User: The target is an HTH arsR-type domain-containing protein from bacteria, and the chain shown may be only one domain of it. The binder is a nanobody of 118 residues. Here are both starting sequences.
Target: MQDTLSHIFFALSDPTRRSLLEALSRGDATVSDLASPLLKQMSLPAITKHIKVLVNAGLVTKSVDAQFRQCSINHEAFKDVTDWMEQYRLLWGERFDRLDAYLLNTSKQKDKSRHKETQTFKKRKS
Starting nanobody: QVQLQESGGGLVQPGGSLRLSCAASGSIRGLSIMGWYRQVPGKERELVATILLFGATNFADSARGRFTISRGNAKNTVYLQMNNLKPEDTAVYYCWSGYIGRGSPETWGQGTQVTVSS

This is the structural model for those sequences.
Amino acid sequence: MQDTLSHIFFALSDPTRRSLLEALSRGDATVSDLASPLLKQMSLPAITKHIKVLVNAGLVTKSVDAQFRQCSINHEAFKDVTDWMEQYRLLWGERFDRLDAYLLNTSKQKDKSRHKETQTFKKRKS
Amino acid sequence: QVQLQESGGGLVQPGGSLRLSCAASGSIRGLSIMGWYRQVPGKERELVATILLFGATNFADSARGRFTISRGNAKNTVYLQMNNLKPEDTAVYYCWSGYIGRGSPETWGQGTQVTVSS
Repeated sequence: MQDTLSHIFFALSDPTRRSLLEALSRGDATVSDLASPLLKQMSLPAITKHIKVLVNAGLVTKSVDAQFRQCSINHEAFKDVTDWMEQYRLLWGERFDRLDAYLLNTSKQKDKSRHKETQTFKKRKS
Repeated sequence: QVQLQESGGGLVQPGGSLRLSCAASGSIRGLSIMGWYRQVPGKERELVATILLFGATNFADSARGRFTISRGNAKNTVYLQMNNLKPEDTAVYYCWSGYIGRGSPETWGQGTQVTVSS
């Protein structure tokens, strides 16, 4: 049994599935809509299998309305990937951002000649 | 709208090679699929090769093993490398592009002639 993050990375590792997600980021679509141009590339069973992998990973949801069985991208499902990647960005970026924030704060303390509407009185304590 | 401009066609001897290029411009964000068709006069256009935005490819049986297809780094240019050309490859080659999704428009280039002859 694999954890949620592993299911998502498996689903994203395939270029066809990334192309399907890109298409769904532009709007919901039925399986038939998604299949039409892809049938030039691959069979309908192959397309259906790719969509099933995306649904099983939680990246795509299907509506329950049988008349308009639409696929939608599930933006919330990407949170696990975003959180995982952010810890590495924070590790290196945090060191850099702290240096930038220190330098910027020093400059602002020297150049406090302009009135700022919402944040000014809090910054003046420093 | 997407606009497609082909180049690279010409006359080549049997066994020779040509590389076709197709540059897409206009509203090119998210071109889901690009590819090449060819047409012999009096016949319908037939698929030669396709490539998805992120690189997956497909080839007609007549092209498999002899042709390769790739997208440029910016993904708005597609190339068809044609090797070991045969007289039956003589045709007008059309660049083609499309989007995956409802109401997906297809776009065709104006075509480039490939002639394989001694």
Where does the nanobody sit?

Model: It covers a patch made from helices and the loops beside them. P15, T16, S19, A23, L34, P37 and L38 give the patch a partly greasy surface. Around them lie charged residues (R18, E22, R26, D33, K40) and the polar Q41. Both chains are numbered sequentially as shown. Everything here, structures and effects alike, is a model's prediction that no experiment has confirmed.

User: Which nanobody residues make the contacts at the start?

Model: In CDR1, S32 hydrogen-bonds to the target's R26. In CDR2, L52, L53 and F54 lie over the first helical stretch, while T50 and N58 deal with Q41 and K40. In CDR3, I100 sits among the target's A23, L34, P37 and L38, and W96 rests on K40. Each round changes the best design so far, which I'll call the baseline.

User: Round one is S32D + Y99R. S32 hydrogen-bonds to the target's R26, and Y99 only grazes R26 and P37. What happens?

Model: Computed binding goes up, and this pair becomes the baseline. D32 now forms a salt bridge with the target's R26, while R99 places a second positive charge near that same arginine. The opposite charge at 32 is the likelier source of the gain, though the pair doesn't prove it.

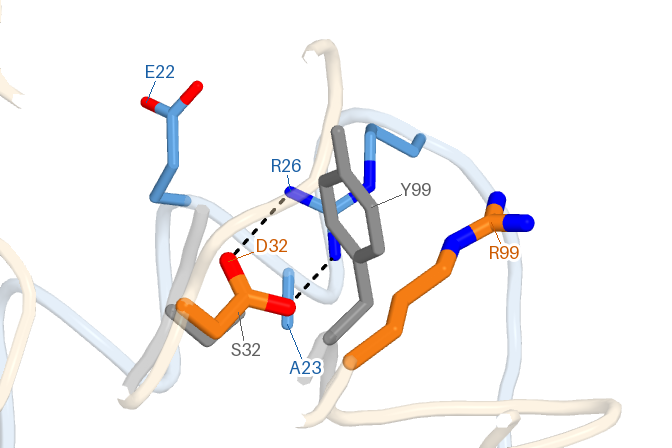
S32D and Y99R beside the target's E22, A23 and R26, with old side chains in gray, new ones in orange and target residues in blue. Only one of the repeated predictions is pictured each time, with dashes for its possible hydrogen bonds; the text goes by what most predictions agree on, which may be fewer bonds.

User: Next is F54P + R102F. F54 lies against the target's P15, R18 and S19, and R102 has only slight contact with D33. Does the pair help?

Model: No, predicted affinity is lower, and the baseline stays. P54 keeps only P15, and F102 merely brushes D28, A29 and D33. Nearby, L53 loses its contact with E22 but gains a backbone hydrogen bond to S19. Proline's smaller side chain probably covers less of the target, but R102F changed too, so the blame is shared for now.

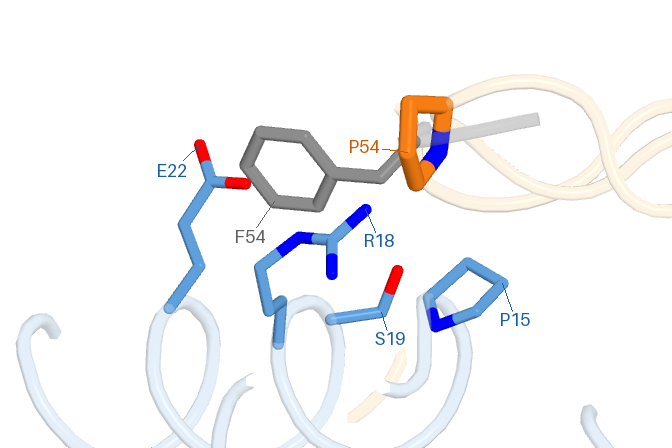
F54P beside the target's P15, R18, S19 and E22.

User: Round three tests D32Y alone. D32 holds the salt bridge with the target's R26. How does tyrosine do there?

Model: Computed binding goes down sharply, so D32 stays. The model doesn't place this variant reliably, which leaves no new contacts to describe. The likely reason is charge: tyrosine is neutral and can't replace the salt bridge to R26.

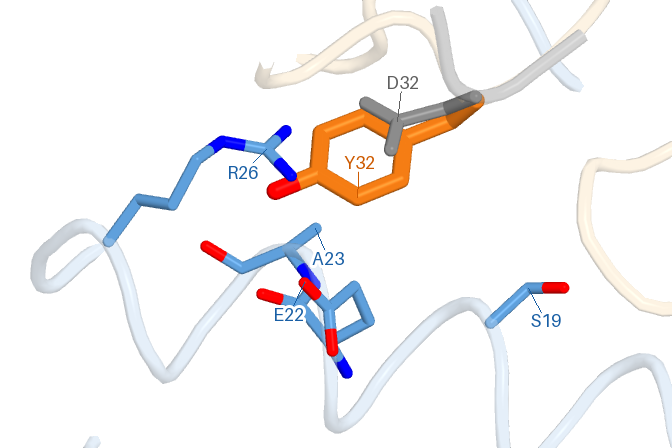
D32Y laid onto the earlier design's pose, near the target's S19, E22, A23 and R26.

User: Now F54P by itself, against the same baseline. F54 still covers the target's P15, R18 and S19. What does the single mutation do?

Model: Predicted affinity is lower again, and F54 is kept. P54 touches P15 alone. Its neighbors slip too: L52 loses L38 and Q41, and L53 loses E22. So proline is enough to cause a drop without any change at 102, probably because it gives up the broad aromatic surface.

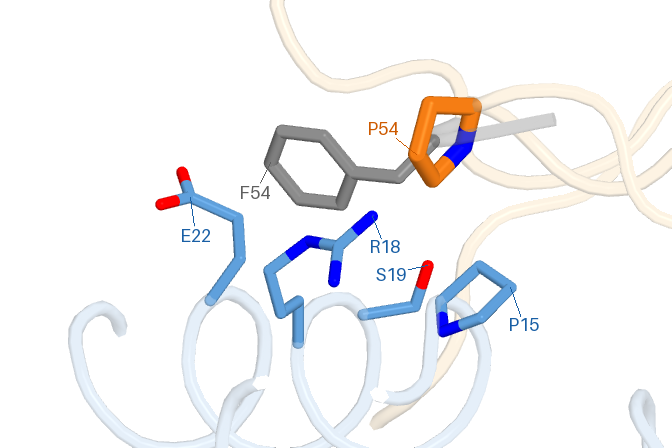
F54P as a single mutation, with the target's P15, R18, S19 and E22.

User: Round five is T50I + F54L. T50 hydrogen-bonds to the target's Q41, and F54 has the contacts you just described. Where does this one land?

Model: Far below the baseline in computed binding, so neither mutation is carried forward. There is no dependable placement to read contacts from. Isoleucine's side chain can't hydrogen-bond to Q41, and leucine is smaller than phenylalanine and not aromatic. Either could matter, and the pair can't separate them.

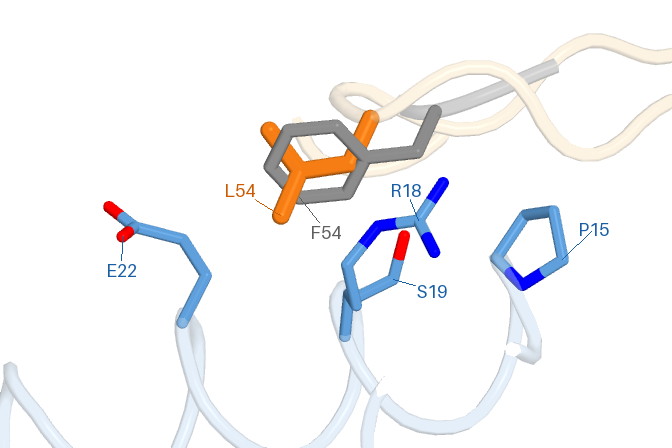
F54L near the target's P15, R18, S19 and E22.

User: I51L is a subtle one. I51 only skims the target's Q41. Does the swap register?

Model: It does: predicted affinity is lower, and I51 remains. L51 skims Q41 just as I51 did, so the contacts don't explain the drop.

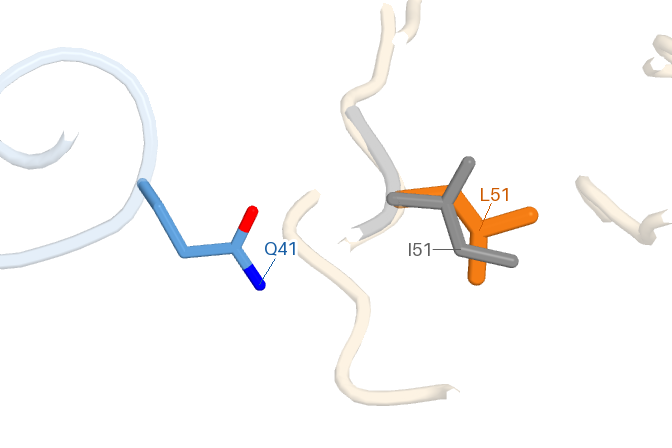
I51L beside the target's Q41.

User: Next, N58F. N58 hydrogen-bonds to the backbone of the target's K40 and rests on Q41. What does phenylalanine do?

Model: Computed binding goes up, and N58F joins the baseline. F58 still lies on Q41 but gives up the hydrogen bond to K40. T50 now also rests on Q41, while L52 leaves Q41, A56 loses its backbone hydrogen bond there and W96 leaves K40. On a simple count that looks like a loss, so the contacts explain the gain only partly. Perhaps the larger aromatic surface over Q41 makes up for it.

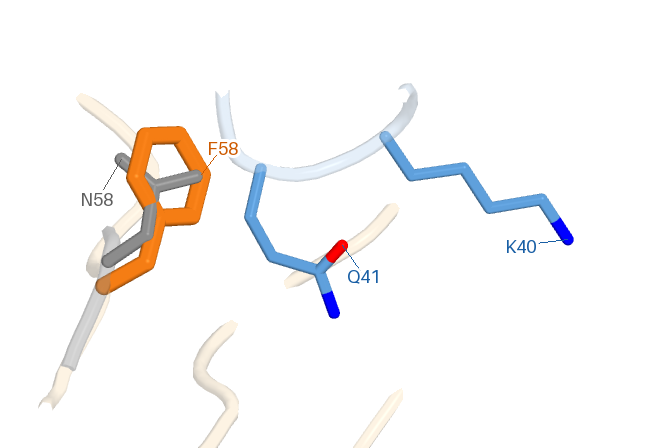
N58F with the target's K40 and Q41.

User: Round eight is I33Y. I33 rests against the target's P37 and L38. Is tyrosine an improvement?

Model: Not here. Predicted affinity is lower, and I33 stays. Y33 keeps P37 but loses L38, although the nanobody's L47 picks up Q41. Tyrosine is bulkier and more polar than isoleucine, so it may fit less well beside the greasy L38.

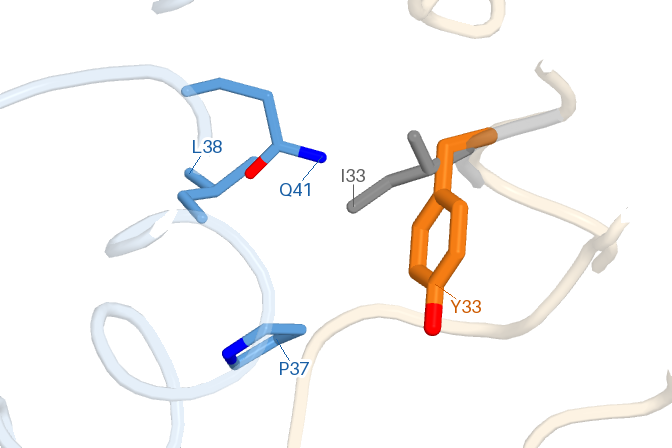
I33Y near the target's P37, L38 and Q41.

User: What about I33Y + P105S? I33 has the same two contacts, and P105 has no steady contact with the target.

Model: Computed binding is about level with the baseline, which doesn't change. Y33 just grazes P37, S105 still touches nothing steadily, and I100 loses its contact with P37. The contacts don't show why this pair holds level when I33Y alone fell.

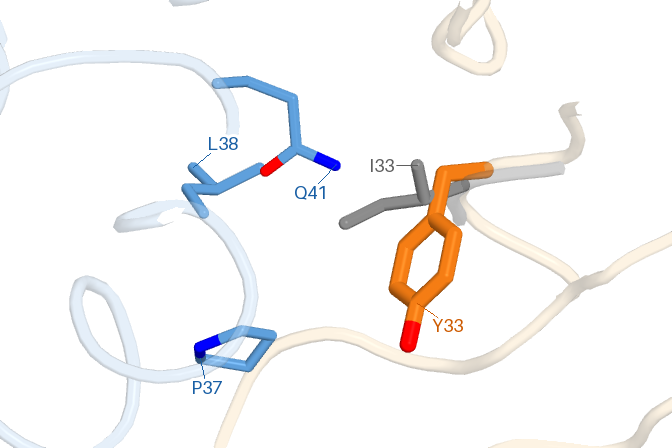
I33Y, from the pair with P105S, near the target's P37, L38 and Q41.

User: Round ten is L52N + S104R. L52 lies on the target's T16, S19 and L38, and S104 has light contact with D33, S36 and P37. How does it score?

Model: Much worse: computed binding goes down a long way, and both mutations are dropped. N52 only grazes P15, T16, S19 and Q41, while R104 rests on S36. A56 regains its backbone hydrogen bond to Q41 and W96 returns to K40, but that doesn't rescue the design. A polar asparagine may suit this partly greasy patch poorly, though the arginine could equally be at fault.

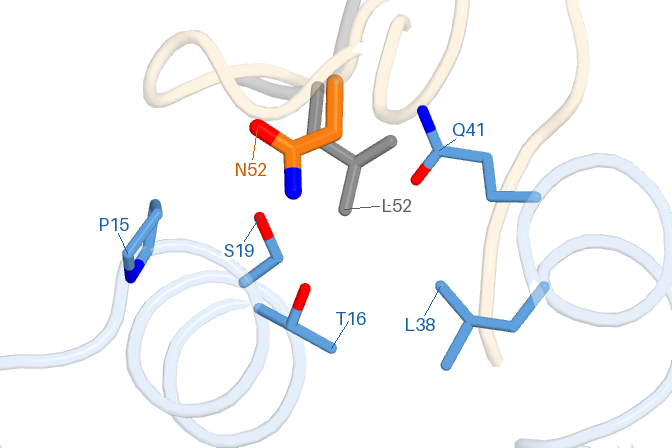
L52N with the target's P15, T16, S19, L38 and Q41.

User: Then S104N + P105S. S104 has those light contacts with the target's D33, S36 and P37, and P105 has none that hold. What is the result?

Model: Predicted affinity is higher, and the pair enters the baseline. N104 now rests on P37, S105 still makes no steady contact, and W96 settles on K40. T50 loses its hydrogen bond to Q41. The longer side chain at 104 offers a plausible reason, but P105S was not separated from it.

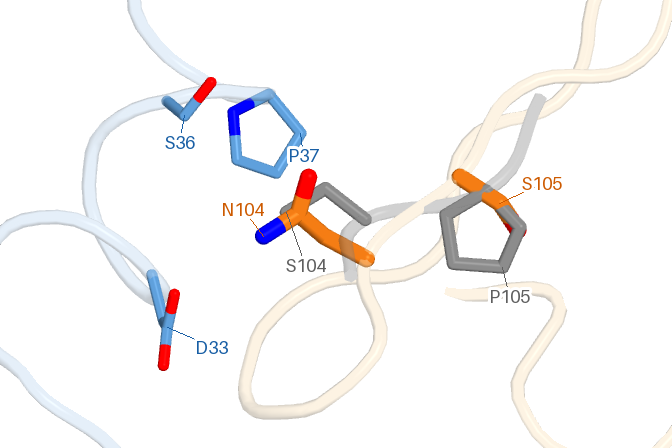
S104N and P105S near the target's D33, S36 and P37.

User: Round twelve is R99Y + G101K. R99 lies along the target's R26 despite their matching charges, and G101 shares a backbone-to-backbone hydrogen bond with D33. What follows?

Model: A large fall in computed binding, so R99 and G101 both stay. The model gives no trustworthy placement, hence no new contacts. Glycine has no side chain and lysine has a long one, so crowding at 101 is a reasonable suspicion, but R99Y may contribute.

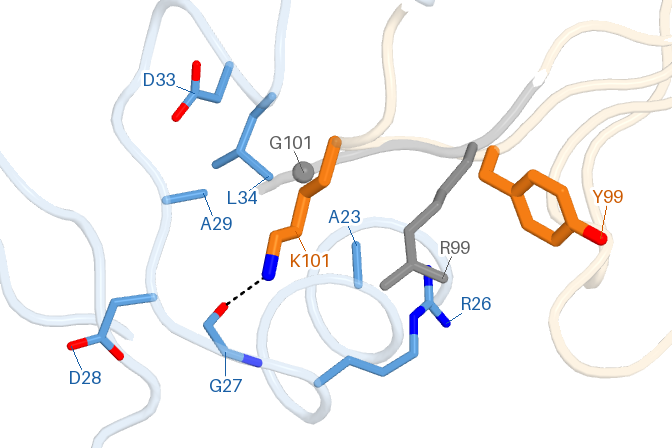
R99Y and G101K near target residues including R26, D28, D33 and L34.

User: I33Y comes back with T50S. I33 rests on the target's P37 and L38, and T50 on Q41. Any change?

Model: Hardly any. Predicted affinity is about the same, and the baseline holds. Y33 only brushes P37 and Q41, while S50 rests on Q41 and hydrogen-bonds to it. L52 gains S19 and F54 gains E22, but W96 leaves K40, I100 leaves P37 and the salt bridge from E106 to K40 disappears. Gains and losses may simply offset each other.

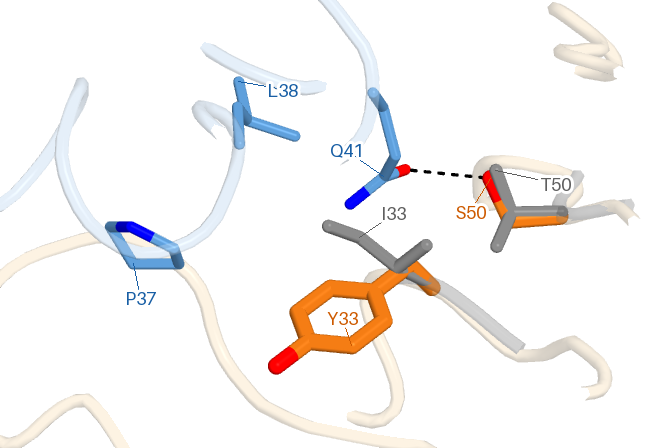
I33Y and T50S with the target's P37, L38 and Q41.

User: Round fourteen is W96F + R102H. W96 rests on the target's K40, and R102 lightly touches D28, A29 and D33. Which way does it go?

Model: Neither way: computed binding stays about where it was, and the baseline is unchanged. F96 has no steady target contact, and H102 touches the same three residues as lightly as R102 did. E106 loses its salt bridge with K40, while T50 regains its hydrogen bond to Q41 and L52 reaches S19. Those gains may balance the losses.

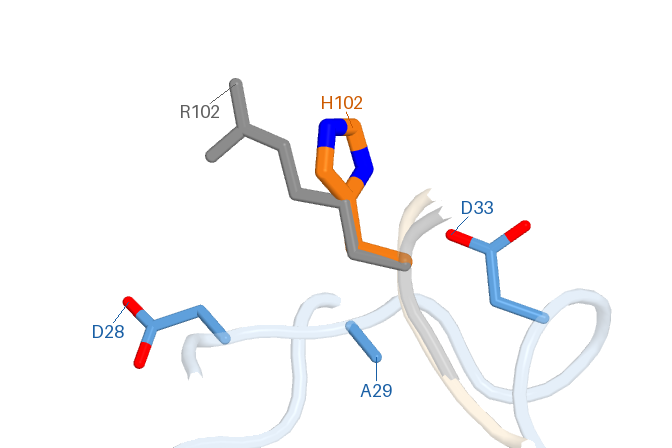
R102H near the target's D28, A29 and D33.

User: Next, I33V + G101S. I33 rests on the target's P37 and L38, and G101 has its backbone-to-backbone hydrogen bond with D33. What do the predictions say?

Model: Computed binding goes down steeply, and the baseline keeps I33 and G101. V33 only grazes L38 and Q41. S101 grazes D33 without the backbone hydrogen bond, and R99 leaves R26. New contacts from L52 and F54 to S19 don't make up for this. Valine is smaller than isoleucine and serine is larger than glycine, so either could disturb the fit.

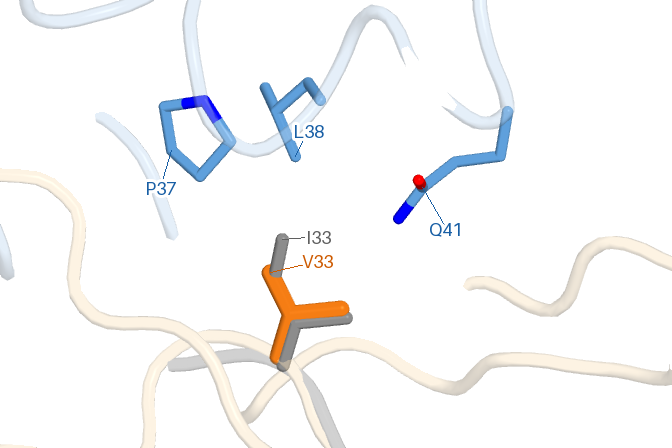
I33V with the target's P37, L38 and Q41.

User: Round sixteen is I33Y + L52G. I33 touches the target's P37 and L38, and L52 touches T16 and L38. How does this pair fare?

Model: Predicted affinity is higher, and the pair becomes the baseline. Y33 now lies against S19 and L38, while G52 has no steady contact. L47 reaches K40 and Q41, and T50 hydrogen-bonds to Q41. In exchange, F58 leaves M42, and both W96 and E106 leave K40. Removing leucine's bulk may give the tyrosine room, which would fit I33Y doing worse alone.

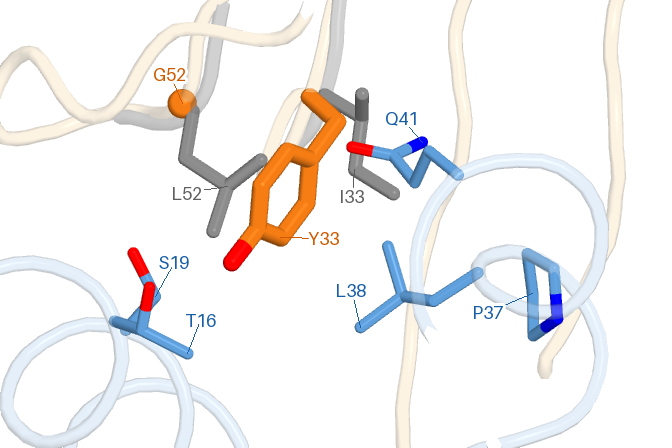
I33Y and L52G near the target's T16, S19, P37, L38 and Q41.

User: Now F54Y + I100R. F54 covers the target's P15, R18 and S19. I100 sits among L20, A23, L34, P37 and L38, with a backbone hydrogen bond to R26. What happens to them?

Model: Computed binding drops a long way, and neither mutation is kept. The variant has no reliable placement, so its contacts can't be described. A charged arginine seems ill suited to the greasy surroundings of I100. F54Y could also play a part.

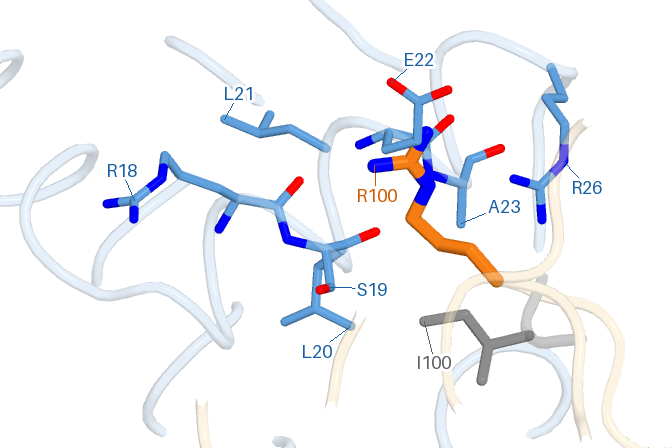
I100R laid onto the earlier design's pose, near target residues including L20, A23 and R26.

User: Round eighteen is R102Y. R102 rests on the target's G27 and hydrogen-bonds to the backbone of D28. Does tyrosine matter?

Model: Not noticeably: predicted affinity is about the same, and R102 stays. Y102 still rests on G27 but loses the hydrogen bond to D28. Its aromatic surface may compensate for that.

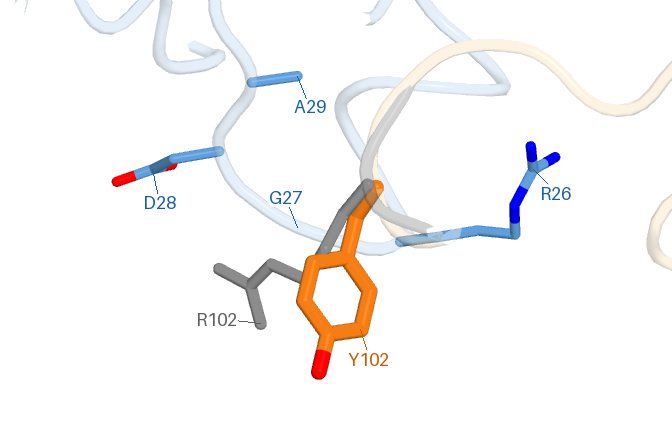
R102Y with the target's R26, G27, D28 and A29.

User: So which design is best overall?

Model: The one from round sixteen. It carries S32D, I33Y, L52G, N58F, Y99R, S104N and P105S, and its computed binding is far higher than the starting design's.
Final nanobody: QVQLQESGGGLVQPGGSLRLSCAASGSIRGLDYMGWYRQVPGKERELVATIGLFGATFFADSARGRFTISRGNAKNTVYLQMNNLKPEDTAVYYCWSGRIGRGNSETWGQGTQVTVSS

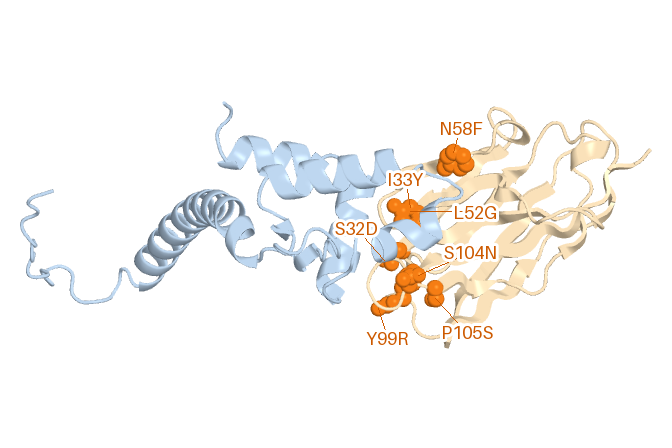
The whole final complex, with the target in pale blue, the nanobody in pale orange and the side chains changed from the start as orange spheres.

User: What does this target want from a binder?

Model: The predictions favor a negative charge at 32, facing the target's R26: D32Y alone was costly. They favor phenylalanine at 54, over P15, R18 and S19. Proline alone lowered the prediction there, while leucine and tyrosine failed only in pairs, so the case against those two is weaker.

In CDR3, they favor a greasy residue at 100, among L20, A23, L34, P37 and L38, and glycine at 101, beside D33. The evidence against I100R, G101K and G101S comes from pairs, so it is suggestive only.

User: And around Q41?

Model: A broad aromatic at 58 is favored, since N58F helped alone. A small hydroxyl residue suits 50: threonine is kept, serine held level alongside I33Y, and isoleucine fell in a pair. I51 is best left alone, for reasons the contacts don't reveal.

User: Which positions depend on their neighbors, and which are forgiving?

Model: Positions 33 and 52 should be considered together. Tyrosine at 33 did worse alone but better with glycine at 52, while L52N fell in a pair with S104R. Asparagine at 104 is favored together with serine at 105, their separate shares unknown. R99 came in with D32, so its own value is also unsettled. Position 102 looks forgiving: tyrosine alone, and histidine alongside W96F, made little difference.

Above all, the predictions advise against losing the negative charge facing R26 or shrinking the aromatic at 54. More tentatively, they warn against putting charge at 100 or a side chain at 101.